Substitutions in a nanobody against a Beggiatoa lipoprotein

The target is a putative periplasmic or secreted lipoprotein from Beggiatoa, possibly a single domain of it. The binder is a 118-residue nanobody.

Target sequence: MPPVPALSALEVIRKFQRLGWVIRRQTGSHIMMNKVGHPALLVVPNHPEVARGTLRGLIRVAGLTVEEFIKA

Starting binder: QVKLEESGGGLVQAGGSLRLSCAASGRTDRIVIDGWFRQTPGKERELVAAINARHGRTHYADSVKGRFTISRDNAKSTVYLQMNSLKPEDTAVYYCAAVLIGAPEEYWGPGTQVTVSS

Predicted structure:
């Protein structure tokens, strides 16, 4: 399995959007995304960079493999 | 929906500077993060810099840290990339991009060529 990349929030959001996720709102600390037909809510930290552990959690919540996310 | 248009690209000698602008129009109130990407032939687009429209915090690719500065004029919905100490390796098409509340995909400008000669 490929390792979880180190990515900016912009890069993370861009990849999730390509996979069908949409930003629904932003707070001071978080960006919230959902996908039609998927029960989960992605809560992306409103930081310039997304820690690898946080990104791993987001990928898991989205029901994806790391490979599927990276290829997006 | 937004429309993004880059300007400021061109030919410059190594060590020189350029300033790129990205003007946004339309539903600019929905922009969450703006960024600059670049692409050379045969390679995927790579992130250069990003800025959060609400908080102004920035992120830079390692290859440009200390040389490039991203900034945003919220009143004009315009994002800038100040590129200093340019190297031939910075030669690429530069694209501005934005992610928005409610949009299914990111938005892109048409791109502007930057060429750095040695």
């Amino acid at each position: 399995m490929p390792p979880v990349p180190a990515l900016s929030a912009l890069e993370v959001i861009r990849k999730f959007q390509r996979l069908g996720w949409v930003i629904r709102r932003q707070t001071g600390s978080h960006i919230m995304m959902n996908k039609v037909g998927h029960p989960a809510l992605l809560v992306v930290p409103n930081h310039p960079e997304v820690a690898r552990g946080t990104l791993r959690g987001l990928i898991r919540v989205a029901g994806l493999t790391v490979e599927e996310f990276i290829k997006a | 929906q937004v429309k993004l248009e880059e300007s400021g690209g061109g030919l410059v000698q190594a060590g020189g500077s350029l300033r790129l602008s990205c003007a946004a129009s339309g539903r600019t109130d929905r922009i969450v993060i703006d960024g600059w990407f670049r692409q050379t032939p045969g390679k995927e687009r790579e992130l250069v810099a990003a800025i959060n429209a609400r908080h102004g915090r920035t992120h830079y690719a390692d290859s440009v840290k200390g040389r490039f500065t991203i900034s945003r004029d919220n009143a004009k919905s315009t994002v800038y990339l100040q590129m200093n100490s340019l190297k031939p390796e910075d030669t690429a098409v530069y694209y501005c991009a934005a992610v928005l509340i409610g949009a299914p995909e990111e938005y892109w400008g048409p791109g502007t060529q930057v060429t750095v000669s040695s």

The site on the target spans a helix (Ala9 to Arg18), strand residues including Ile23, Gln26 and Ile31, and loops around Gly28 and Asn46 to Glu49. The nanobody meets it with its framework and its three binding loops, CDR1 to CDR3. Numbering is sequential along each chain, not by an antibody scheme.

Every structure and binding outcome here is computed, and none is measured. Each variant is compared with the parent sequence, meaning the best design so far.

1. Once V99Q and P104Y are introduced, the nanobody is predicted to bind much more weakly. In CDR3, Val99 rests against the target's Leu10, Ile13, Gln17 and Ile23, while Pro104 only grazes its Gln17 and Val22. The variant cannot be placed reliably. A polar amide probably suits this largely hydrophobic patch poorly, though the bulky tyrosine may contribute.

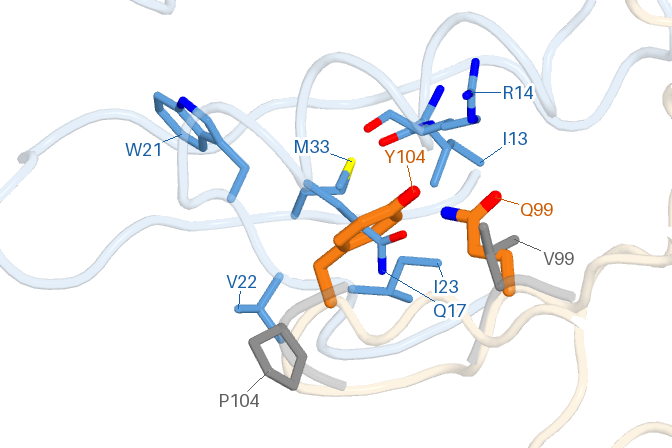
V99Q and P104Y are overlaid on the parent's pose near target Ile13, Gln17, Val22 and Ile23, with old side chains gray, new ones orange and target residues blue. Only one of the repeated predictions is pictured each time, with dashes for its possible hydrogen bonds; the text follows the consensus of the predictions, so the two can differ.

2. The modelled interaction between the target and the V32I/G35S variant suffers badly. In CDR1, Val32 lies against target Ile23 and Ile31, and Gly35 just reaches target Leu10. No dependable binding geometry remains. Both substitutions add bulk, so crowding at either position is plausible.

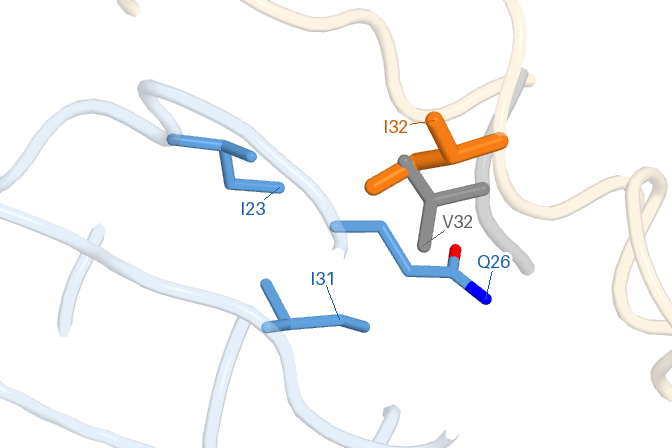
V32I is shown beside target Ile23, Gln26 and Ile31.

3. R54S is flagged as making little difference to predicted affinity. Arg54, in CDR2, hydrogen-bonds to the backbone of target Gln26, which serine hardly reaches. The bond from binder His55 to the backbone of target Gly28 also disappears, suggesting that neither bond is essential. The parent sequence stays.

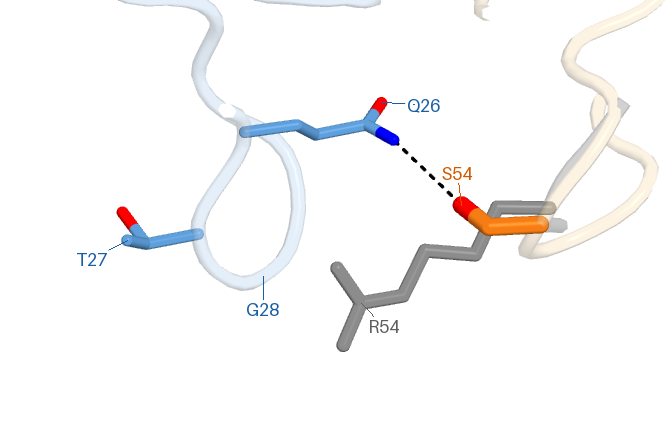
R54S is shown with target Gln26, Thr27 and Gly28.

4. The computed outcome for G35S with I101L, relative to the parent sequence, is a large loss. Ile101 of CDR3 sits against target Ile23 and Arg24, but the variant has no trustworthy pose. Leucine keeps the hydrophobicity and changes the branching. The recurrence of G35S casts suspicion on serine without isolating it.

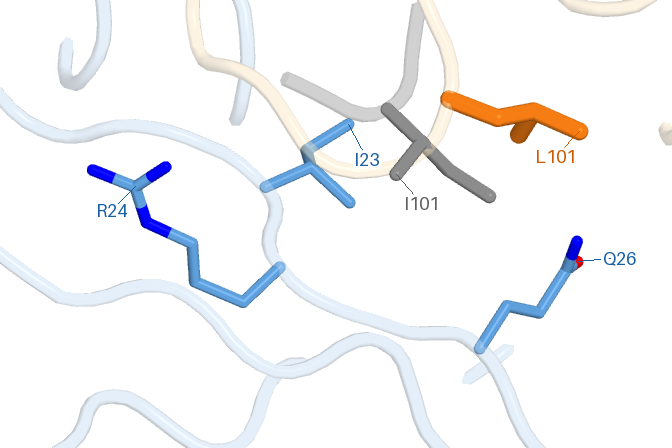
I101L is overlaid on the parent's pose beside target Ile23, Arg24 and Gln26.

5. Introduced together, R54N and E106D are a major setback for predicted binding. Glu106 of CDR3 forms salt bridges with target Arg14 and Arg18, and its backbone hydrogen-bonds to target Gln17. Aspartate, one carbon shorter, keeps only the packing against Arg14. R54N costs the same bonds as the tolerated R54S, so the acid's reduced reach is the likelier cause.

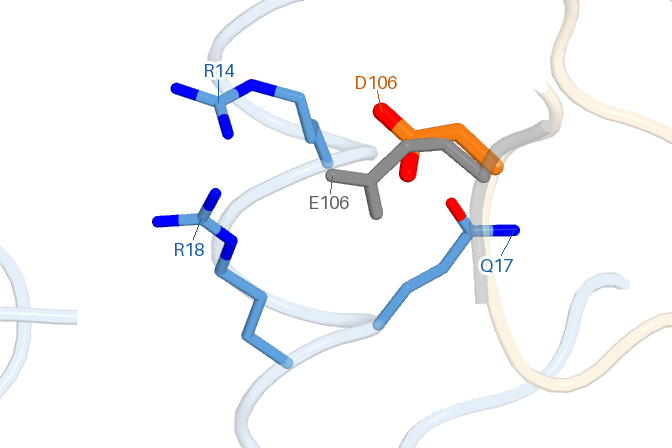
E106D is shown with target Arg14, Gln17 and Arg18.

6. Binding is modelled for V32Q with I101H, which hurts it severely. Binder Val32 and Ile101 both contact target Ile23, and with them replaced the nanobody's placement becomes uncertain. More polar side chains presumably cover this hydrophobic strand residue less well.

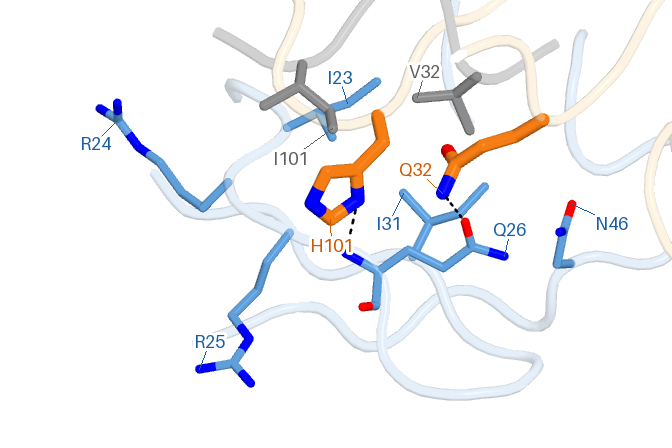
V32Q and I101H are shown near target Ile23, Arg24, Gln26 and Ile31.

7. With H55G and E106D in place, the nanobody is expected to be a far weaker binder. Glycine removes the CDR2 ring that lies against target Gly28, and aspartate again shortens the acid facing target Arg14 and Arg18. No reliable complex emerges, so lost salt bridges remain an inference from variant 5.

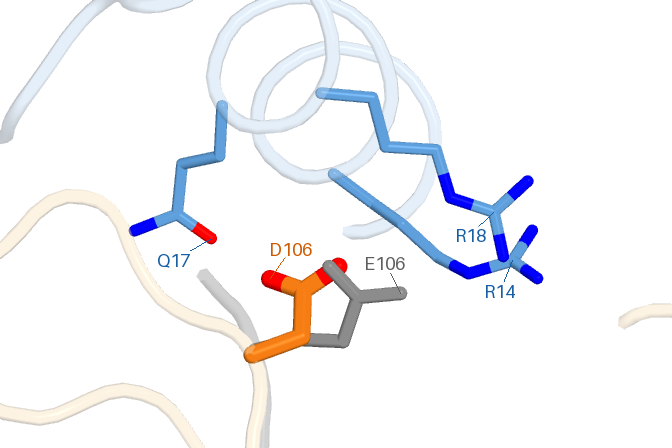
E106D is overlaid on the parent's pose beside target Arg14, Gln17 and Arg18.

8. The target's predicted interaction with the I33E/G35S variant suffers greatly. Ile33 of CDR1 covers target Ala9 and Leu10, and the variant finds no convincing fit. Burying a charge there should be costly, although G35S again clouds the attribution.

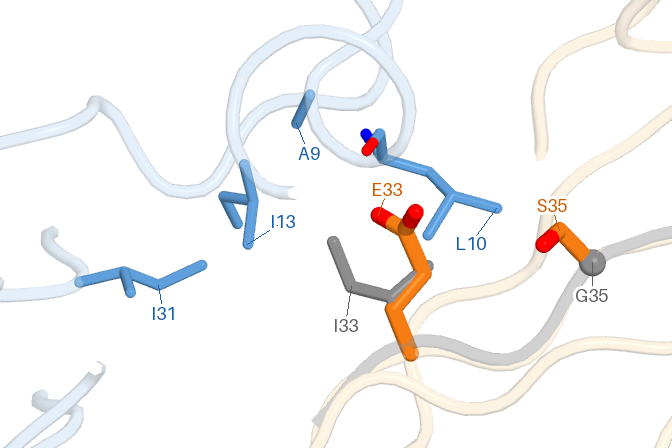
I33E and G35S are overlaid on the parent's pose near target Ala9, Leu10, Ile13 and Ile31.

9. V32I with G102I is flagged for a large predicted affinity loss. Binder Ile32 keeps valine's partners and adds target Gln26. In CDR3, Ile102 preserves glycine's backbone-to-backbone hydrogen bond with target Ile23 and reaches target Arg24. Other contacts appear, but binder Val99, Phe37 and Glu106 lose links to target Ile23, Arg14 and Gln17, respectively. Replacing a flexible glycine may strain the loop, though the contacts alone do not explain so large a loss.

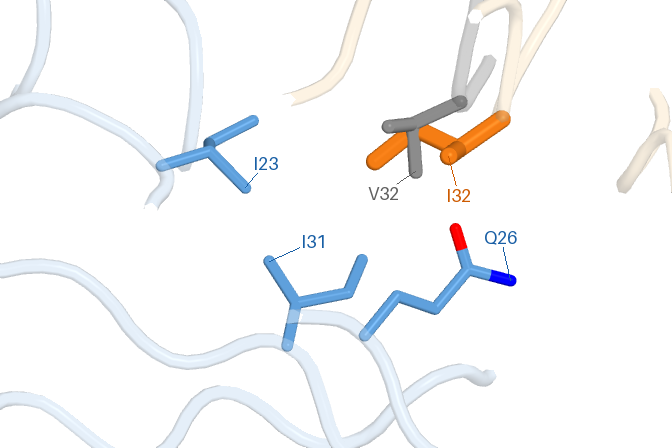
V32I is shown with target Ile23, Gln26 and Ile31.

10. The computed binding outcome for A103N, against the parent sequence, is a gain. The backbone of Ala103, in CDR3, hydrogen-bonds to target Gln17, whereas asparagine only skims target Gln17 and Val22. Binder Glu106 also loses its bond to Gln17. However, binder Pro104 now settles against target Gln17 and Val22, and binder Val99 reaches target Arg14, suggesting an indirect benefit through loop packing. A103N joins the parent sequence.

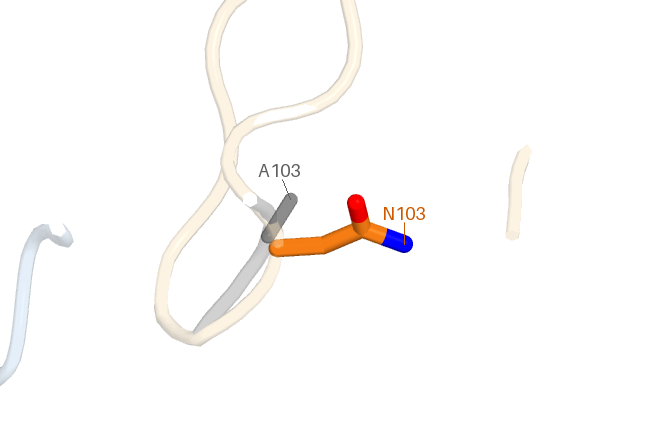
A103N is shown with no target residue near enough to draw.

11. Introduced into this binder, G35M and R54S are a severe setback for modelled binding. Binder Gly35 lies near target Leu10 and binder Arg54 contacts target Gln26, but the variant's contacts cannot be assigned with confidence. Since R54S alone is neutral in the earlier parent, methionine probably does the damage by overfilling the space at position 35.

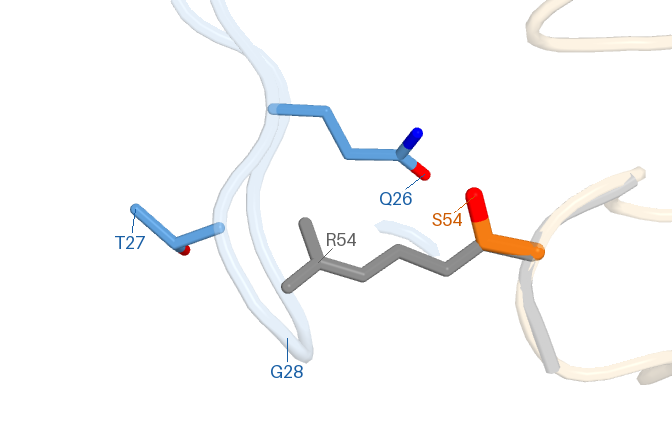
R54S is overlaid on the parent's pose beside target Gln26, Thr27 and Gly28.

12. Binding is computed for V32Y with L100I, which hurts it greatly and leaves the pose unresolved. Leu100 of CDR3 only brushes target Gln17 and Ile23, while binder Val32 fits against target Ile23 and Ile31. Tyrosine may be too large there, though isoleucine's branching could also disturb CDR3.

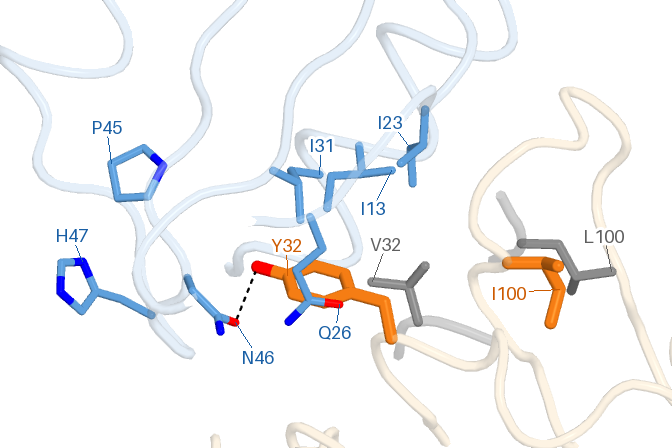
V32Y and L100I are shown near target Ile13, Ile23, Gln26, Ile31 and Asn46.

13. Once R57W and L100Q are introduced, the nanobody is predicted to bind more tightly. Arg57 of CDR2 scarcely meets the target. Tryptophan spreads over target Ala9, Asn46, His47 and Pro48, with hydrogen bonds to Asn46 and its backbone. Binder Gln100 stays as peripheral as leucine, while binder Arg54 and His59 lose bonds to the target backbone. The broad indole ring is the likely contributor, although it is not tested alone. Both substitutions are carried forward.

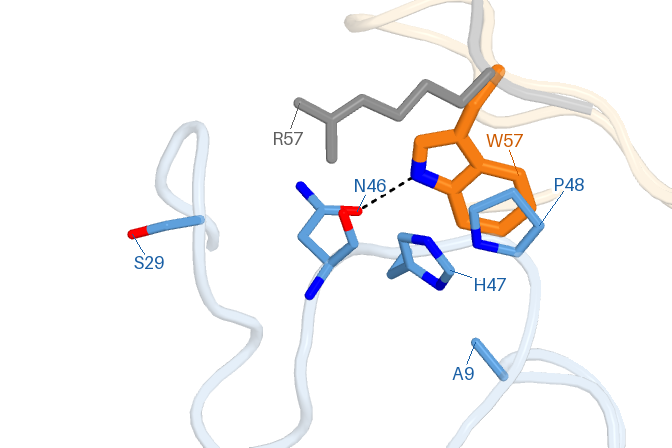
R57W is shown with target Ala9, Asn46, His47 and Pro48.

14. The modelled interaction between the target and the N52S/W57N variant suffers heavily. In CDR2, Asn52 hydrogen-bonds to target Gln26 and Asn46, and Trp57 covers the target's Asn46 loop. Their smaller replacements make only glancing contact with Asn46, and binder Val32, Phe37 and His59 each lose some packing. Together, these two positions may steady the wider interface.

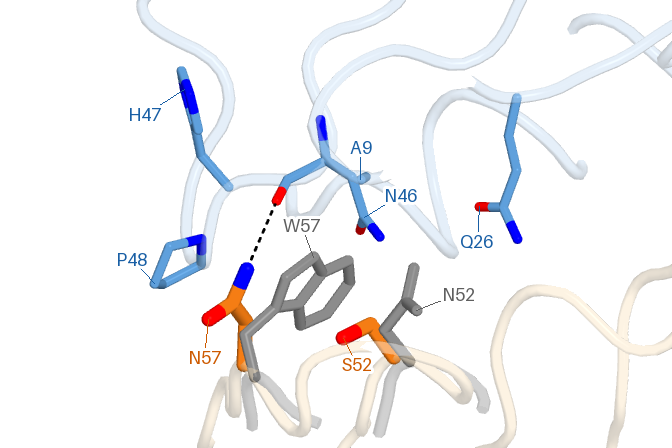
W57N and N52S are shown with target Ala9, Gln26, Asn46, His47 and Pro48.

15. G102T with E106Y is flagged for a steep drop in predicted affinity. Tyrosine removes the binder's negative charge opposite target Arg14 and Arg18, while threonine restricts the backbone that pairs with target Ile23. Either could be responsible, and there is no credible pose to distinguish them.

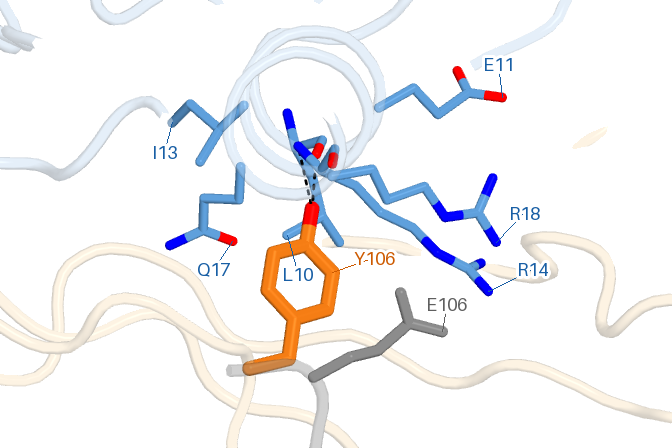
E106Y is shown near target Leu10, Arg14, Gln17 and Arg18.

16. The predicted outcome for D34T with H55Q, compared with the parent sequence, is a gain. Position 34 of CDR1 remains in marginal contact with target Leu10. Binder Gln55 still rests on target Gly28 but lacks the bond that histidine makes in this parent to the backbone of target Thr27. Target Gln26 gains packing from binder Val32 and loses its bond to binder Asn52. These shifts do not clearly explain the gain. Both substitutions are kept.

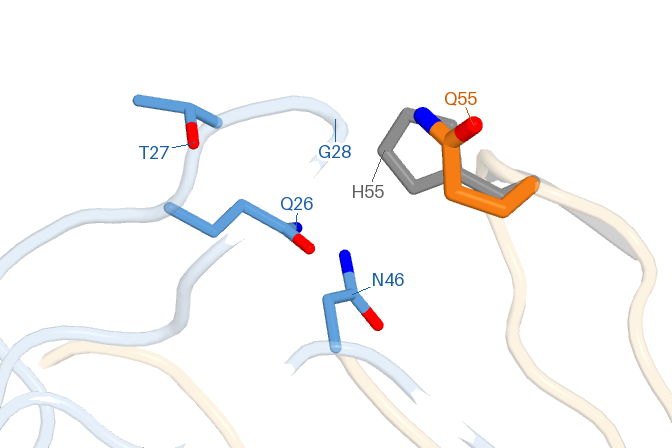
H55Q is shown with target Gln26, Thr27, Gly28 and Asn46.

The best design overall combines D34T, H55Q, R57W, L100Q and A103N. It is predicted to bind far better than the starting nanobody, with a confidently modelled interface.

Final binder: QVKLEESGGGLVQAGGSLRLSCAASGRTDRIVITGWFRQTPGKERELVAAINARQGWTHYADSVKGRFTISRDNAKSTVYLQMNSLKPEDTAVYYCAAVQIGNPEEYWGPGTQVTVSS

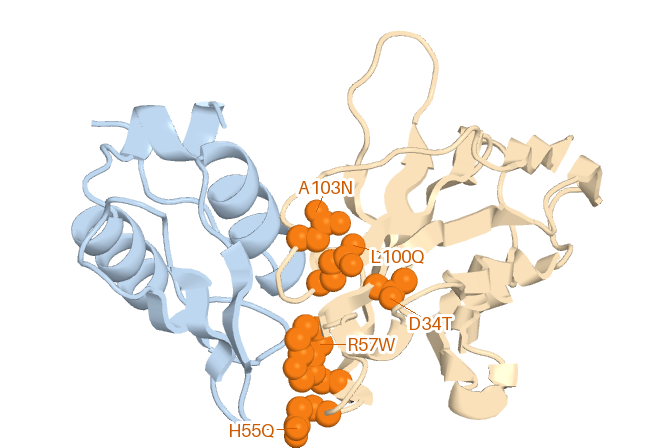
The final complex is shown with the target pale blue, the binder pale orange and side chains that differ from the start as orange spheres.

The predictions favor a binder with compact hydrophobic side chains, Val32, Ile33, Val99 and Ile101, over the target's Leu10, Ile13, Ile23 and Ile31. Around that core, they favor the binder's Glu106, long enough to reach target Arg14 and Arg18, and its broad aromatic Trp57 and hydrogen-bonding Asn52 at the target's Asn46 loop. Binder Asn103 appears to help its neighbors pack, while position 54 tolerates serine.

They argue against polar or oversized residues in the core, shortening or neutralizing the binder's Glu106, and replacing its Gly35 or Gly102. These cautions come from paired substitutions, so each position's share remains an inference.